# Editing a minibinder against an SMP-30/gluconolactonase/LRE family protein

The target is an SMP-30/gluconolactonase/LRE family protein from Actinomycetes, possibly just one domain of it.

Target sequence: MWFTDPTYGLFQPGEGHPGEREYGGCHVFRLDPDGVLEAVATDLEQPNGLALSPDGAVLYVSDTSVISDRAGDGNHHVRRFAVVTGDDGRRRLTGGEVLHVCERGVVDGFRVDDAGRLWCSSEDAVLVLSPEGELLGRVPVPEVVANVCFGPDNAHGGQDLYVAASTSLYRIATRVRGAEPR

Starting binder sequence: NELLEIFDAIAKKYPGSISANARLAYLLIIDQMKEENIPESEGSPVLKKFLKKFESIKIKDLSVLGDN

Nothing here is measured: every structure and binding effect is a computational prediction.

## Step 1: p.Leu62Tyr

The predicted effect of p.Leu62Tyr on binding is a probable improvement. In a binder loop, Leu62 rests against target Tyr170 and Ile172 and makes a backbone hydrogen bond with Arg171. Tyrosine keeps these, reaches Val139, and adds hydrogen bonds to the backbones of Pro140 and Ala173. A ring with a polar tip plausibly suits this hydrophobic patch edged by exposed backbone. The pose also shifts: binder Leu27 and Asp31 gain contact with target Arg171, while binder Leu28 leaves target Cys149. This becomes the running best.

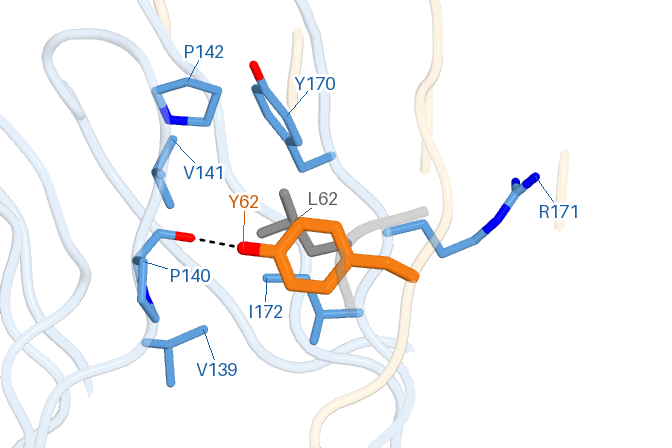
The p.Leu62Tyr site near target Val139, Pro140, Tyr170 and Ile172, with the old side chain gray, the new one orange and target residues blue. Only one of the repeated predictions is pictured each time, with dashes for its possible hydrogen bonds; a bond that most other predictions lack is treated as absent in the text.

## Step 2: p.Arg23Lys

I'd call p.Arg23Lys neutral for predicted binding. Arg23, in the binder's second helix, hydrogen-bonds to the backbone of target Ala165 and leans on Leu169. Lysine does both and also bonds to the Ser166 backbone. Either long, positive side chain seems able to serve these backbone oxygens. The running best keeps arginine.

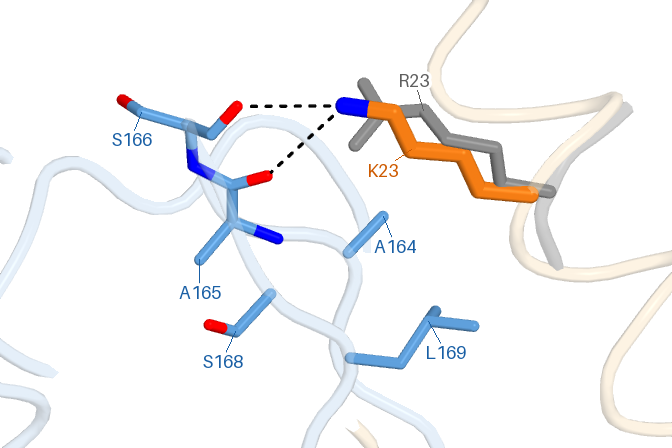
The p.Arg23Lys site beside target Ala165, Ser166 and Leu169.

## Step 3: p.Asp31Asn, p.Lys60Arg and p.Tyr62Trp

When p.Asp31Asn, p.Lys60Arg and p.Tyr62Trp are applied, modelled contact with the target should weaken sharply. The variant has no reliable placement, so only the old contacts can guide us. Binder Asp31, in the second helix, hydrogen-bonds to target Tyr162 and forms a salt bridge with Arg171, which neutral asparagine cannot do. Tryptophan lacks Tyr62's hydroxyl, and binder Lys60 lies against target Ser168 and Tyr170. No single edit can be blamed, and none is kept.

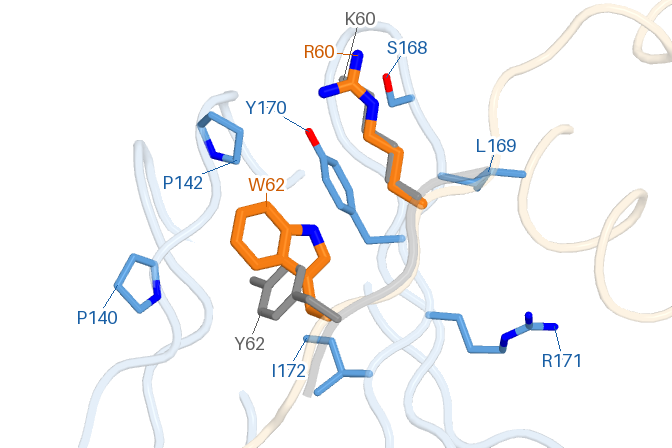
The p.Tyr62Trp and p.Lys60Arg sites near target Pro140, Ser168, Tyr170 and Ile172.

## Step 4: p.Leu24Phe and p.Val64Ala

Under p.Leu24Phe and p.Val64Ala, the predicted interface becomes much weaker, with no trustworthy pose. Binder Leu24 nestles between two target stretches, Asn147 to Cys149 and Tyr162 to Ala164, where a rigid ring may not fit. In the binder's tail loop, Val64 touches target Val139, Ile172 and Thr174, and alanine would cover less of them. Either could matter, and both are dropped.

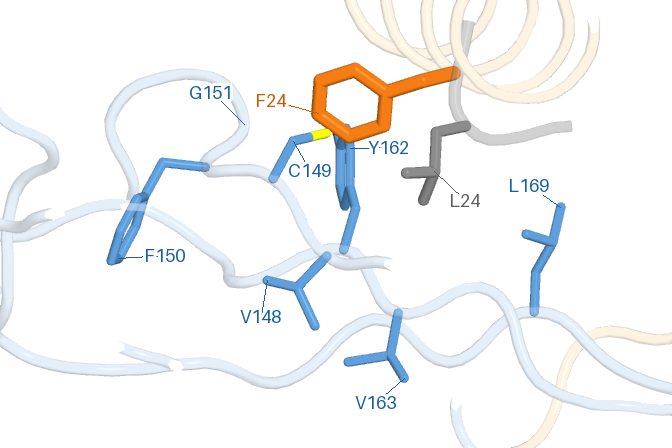
The p.Leu24Phe edit laid onto the earlier pose, near target Val148, Cys149 and Tyr162.

## Step 5: p.Lys58Tyr and p.Lys60Arg

For p.Lys58Tyr with p.Lys60Arg, the prediction is a probable impairment, and a large one. Binder Lys58, just before the binder's strand, makes a backbone hydrogen bond with target Leu169, and Lys60 continues the pairing with Leu169 and Arg171. Both replacements could in principle keep those bonds, so the contacts don't explain why the pose becomes uncertain. The running best stands.

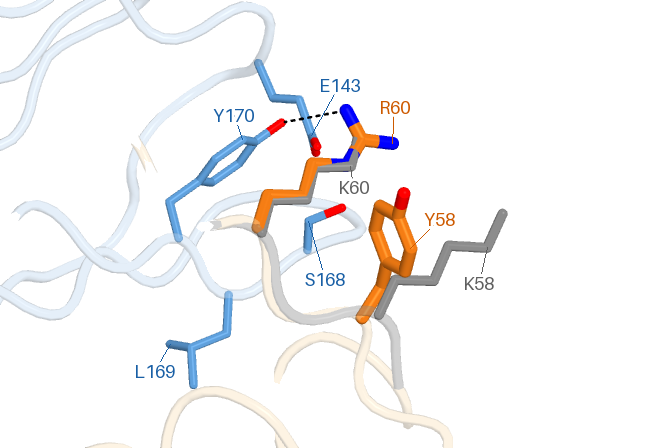
The p.Lys58Tyr and p.Lys60Arg sites beside target Ser168, Leu169 and Tyr170.

## Step 6: p.Asn21Ser

I'd call p.Asn21Ser a heavy loser for predicted binding. Asn21, in the binder's second helix, hydrogen-bonds to target Asn147; with serine, the binder has no dependable position. Serine is polar but shorter, and may fail to span the gap. Because this edit comes alone, it is good evidence that position 21 matters. Asparagine stays.

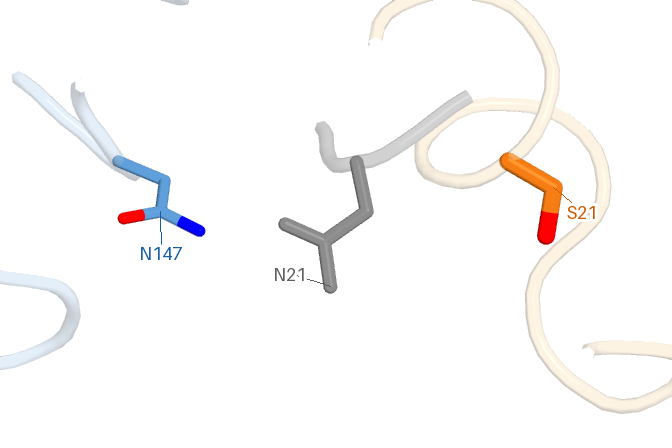
The p.Asn21Ser edit laid onto the earlier pose, beside target Asn147.

## Step 7: p.Arg23Phe, p.Asp61Trp and p.Tyr62Met

When p.Arg23Phe, p.Asp61Trp and p.Tyr62Met are applied, computed binding should weaken greatly. No convincing pose remains. Each edit removes a polar group the binder was using: Arg23 bonds to the target's Ala165 backbone, the strand residue Asp61 forms a salt bridge with target Arg171, and Tyr62 bonds to the target's Pro140 backbone. Their separate costs are unknown, and the set is discarded.

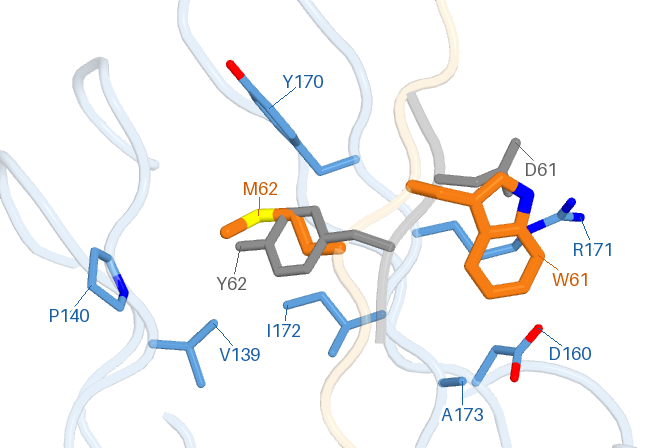
The p.Tyr62Met and p.Asp61Trp sites near target Pro140, Tyr170 and Arg171.

## Step 8: p.Ala20Leu, p.Asn21Asp and p.Tyr62Glu

Under p.Ala20Leu, p.Asn21Asp and p.Tyr62Glu, the interface is expected to become far weaker, and the model cannot place the binder securely. Binder Ala20, in the second helix, only grazes target Ala146, Asn147 and Ala164, though leucine could still crowd them. Aspartate removes Asn21's side-chain hydrogen-bond donor, and glutamate brings charge to Tyr62's hydrophobic patch. Any of these might contribute; none carries forward.

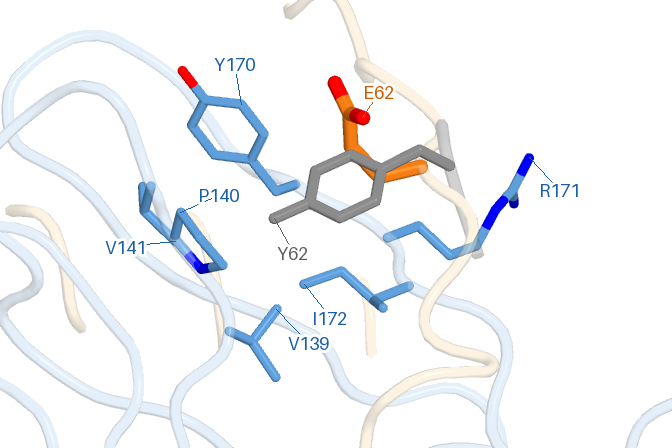
The p.Tyr62Glu site near target Val139, Tyr170 and Ile172.

## Step 9: p.Leu24Met, p.Tyr26Val and p.Asp61Glu

The forecast for p.Leu24Met, p.Tyr26Val and p.Asp61Glu is a probable severe impairment, without a credible pose. Methionine keeps binder position 24 hydrophobic but changes its shape, and glutamate keeps Asp61's charge but extends its reach. Binder Tyr26 merely brushes target Leu169, though valine is less comfortable in a helix. The contacts don't single out a cause, and the running best is unchanged.

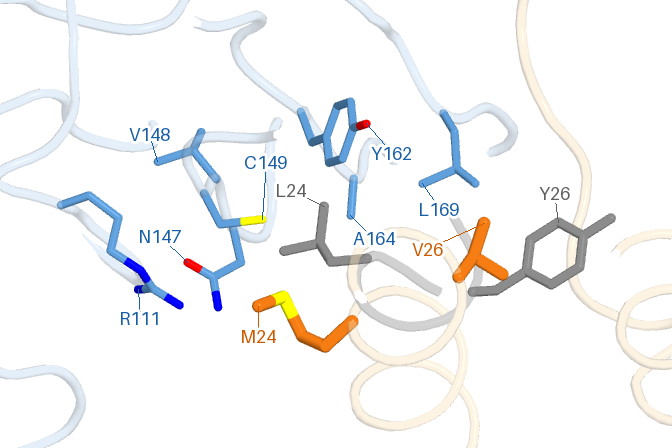
The p.Leu24Met and p.Tyr26Val edits laid onto the earlier pose, near target Cys149, Tyr162 and Leu169.

## Step 10: p.Leu24Tyr

I'd call p.Leu24Tyr a loser by a wide margin for modelled binding. Changing only binder Leu24, seated among target residues including Val148, Cys149 and Tyr162, is enough to leave the pose unresolved. The site probably favors leucine's compact, branched shape, which would also fit the phenylalanine and methionine results, although those came with other edits. Leucine stays.

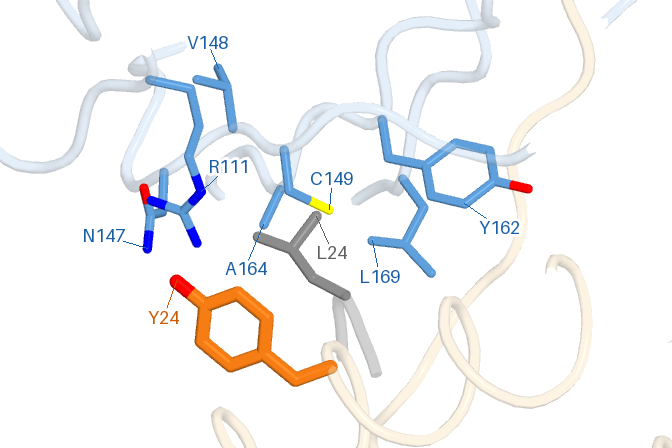
The p.Leu24Tyr edit laid onto the earlier pose, near target Asn147, Cys149 and Tyr162.

## Step 11: p.Leu24Phe, p.Leu28Phe and p.Val64Ala

When p.Leu24Phe, p.Leu28Phe and p.Val64Ala are applied, predicted contact should weaken drastically, again with no settled pose. Binder Leu28 sits one helical turn beyond Leu24, against target Tyr162. The other two edits already fare badly together in step 4, so we learn only that a ring at 28 does not rescue them. All are dropped.

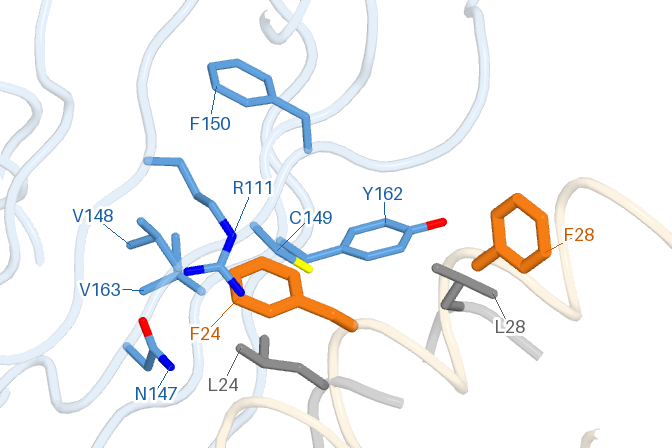
The p.Leu24Phe and p.Leu28Phe edits laid onto the earlier pose, near target Cys149 and Tyr162.

## Step 12: p.Lys60Arg

Under p.Lys60Arg alone, the computed interface becomes neither appreciably stronger nor weaker. Arginine preserves the binder's backbone pairing with target Leu169 and Arg171 and still touches Tyr170, losing only the Ser168 contact. The losses in steps 3 and 5 therefore probably come from the accompanying edits or the combinations. The running best retains lysine.

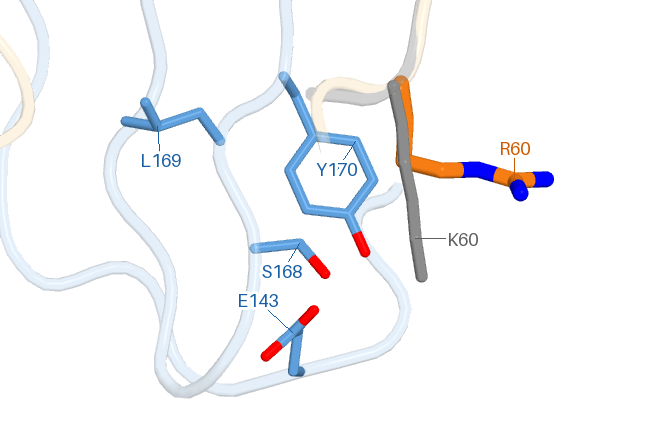
The p.Lys60Arg site beside target Ser168, Leu169 and Tyr170.

## Step 13: p.Leu28Phe and p.Val64His

For p.Leu28Phe with p.Val64His, the modelled verdict is a probable major impairment, with no firm placement. Phenylalanine may crowd target Tyr162, while histidine puts a polar ring where binder Val64 meets target Val139 and Ile172. Neither edit is tested alone, and neither is kept.

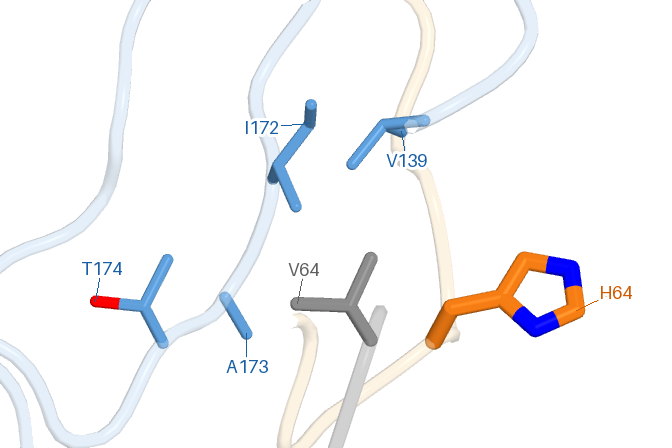
The p.Val64His site near target Val139, Ile172 and Thr174.

## Step 14: p.Lys58Arg

I'd call p.Lys58Arg neutral for expected binding. Both binder residues make the same backbone hydrogen bond with target Leu169. Given step 5, a long, positive side chain may suit this position better than tyrosine, though the contacts don't show why. The running best is unchanged.

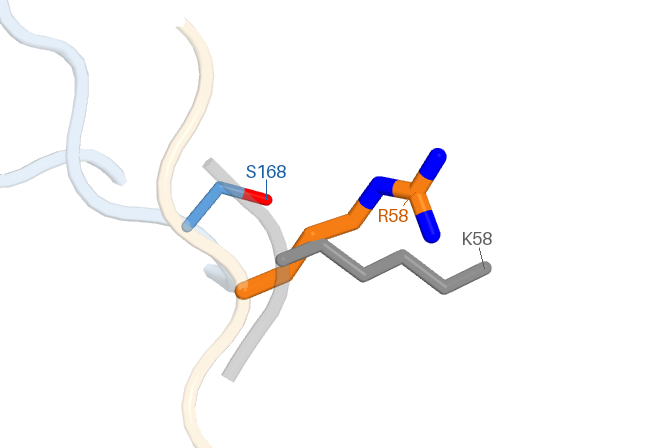
The p.Lys58Arg site beside target Ser168.

## Step 15: p.Glu2Arg, p.Lys60His and p.Ser63Gly

When p.Glu2Arg, p.Lys60His and p.Ser63Gly are applied, predicted contact with the target should strengthen. Binder His60 keeps the strand pairing and the contact with target Tyr170, and hydrogen-bonds to Ser168, which Lys60 only touches in the running best. Position 2, in the first helix, has no lasting target contact either way. Loop position 63 still skims target Ile172 and Ala173, though glycine may let the tail resettle.

Elsewhere, binder Val64 trades target Val139 for His156 and Ala173, binder Arg23 gains a bond to the target's Ser166 backbone, and binder Tyr62 loses its bond to target Ala173. Credit cannot be divided, and all three edits enter the running best.

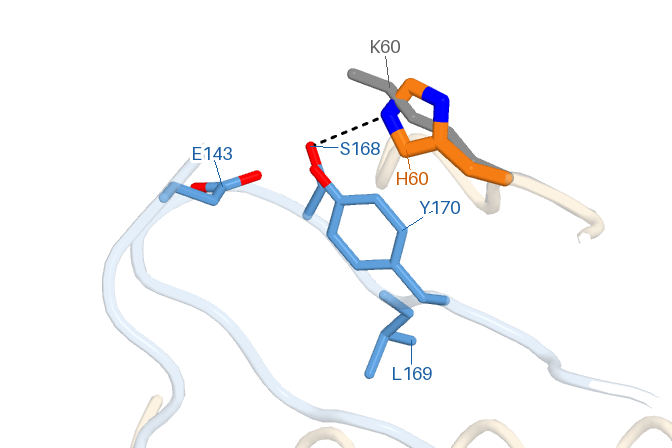
The p.Lys60His site beside target Ser168, Leu169 and Tyr170.

## Step 16: p.Glu36Asn and p.Val64Leu

Under p.Glu36Asn and p.Val64Leu, the modelled interface becomes stronger. Binder Val64 now lies against target His156, Ala173 and Arg175; leucine keeps these and also reaches Thr174. Position 36, in the second helix, makes no persistent target contact before or after. Leucine's longer reach is the more visible explanation, but it is not isolated. Both edits carry forward.

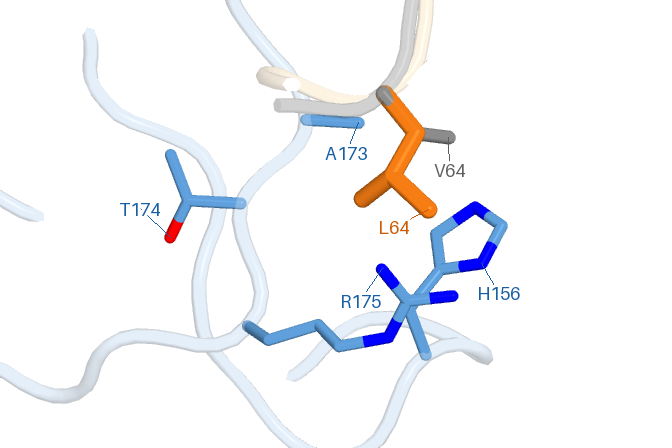
The p.Val64Leu site near target His156, Ala173, Thr174 and Arg175, with the old binder laid onto the new pose.

## What this target wants from a binder

The best design overall combines steps 1, 15 and 16. It is predicted to bind far better than the start, with a confidently modelled interface.

Final binder sequence: NRLLEIFDAIAKKYPGSISANARLAYLLIIDQMKENNIPESEGSPVLKKFLKKFESIKIHDYGLLGDN

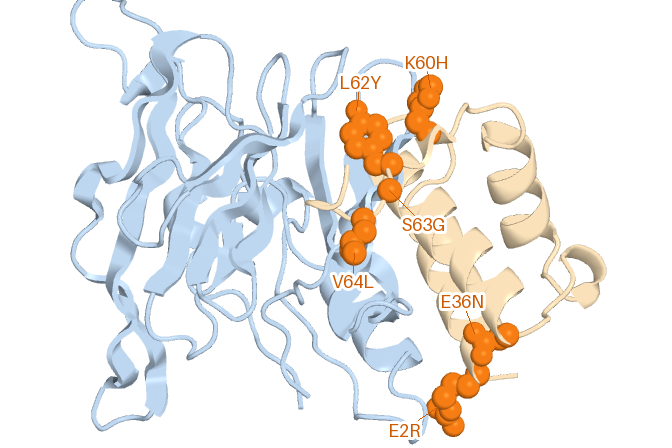
The final complex, with the target pale blue, the binder pale orange and side chains that differ from the start as orange spheres.

In the binder's second helix, the predictions favor Asn21 bonding to target Asn147, arginine or lysine at 23 facing the target's Ala165 backbone, and Leu24 fitted between target Cys149 and Tyr162. Binder Leu27 and Leu28 extend this hydrophobic face, while Leu3, Ile6 and Ile10 of the first helix cover target Leu37 and Leu44. Binder Asp31 and Asp61 both pair with target Arg171, as Asp67 does with Arg175.

Further along, the predictions favor backbone pairing of binder residues 58 to 62 with target Leu169 to Arg171. Lysine or arginine serves at 58 and 60, and the best design uses His60 to bond with target Ser168. Tyrosine at 62 offers both a hydrophobic ring and a bond to the target's Pro140 backbone. Binder Leu64 and Leu65 supply nonpolar cover around target Ile172 to Arg175.

The clearest things to avoid are serine at 21 and tyrosine at 24. The predictions also caution, on evidence from combined edits only, against other replacements for Leu24, aromatics at 28 or 58, alanine or histidine at 64, and removing the charges at 23, 31 and 61.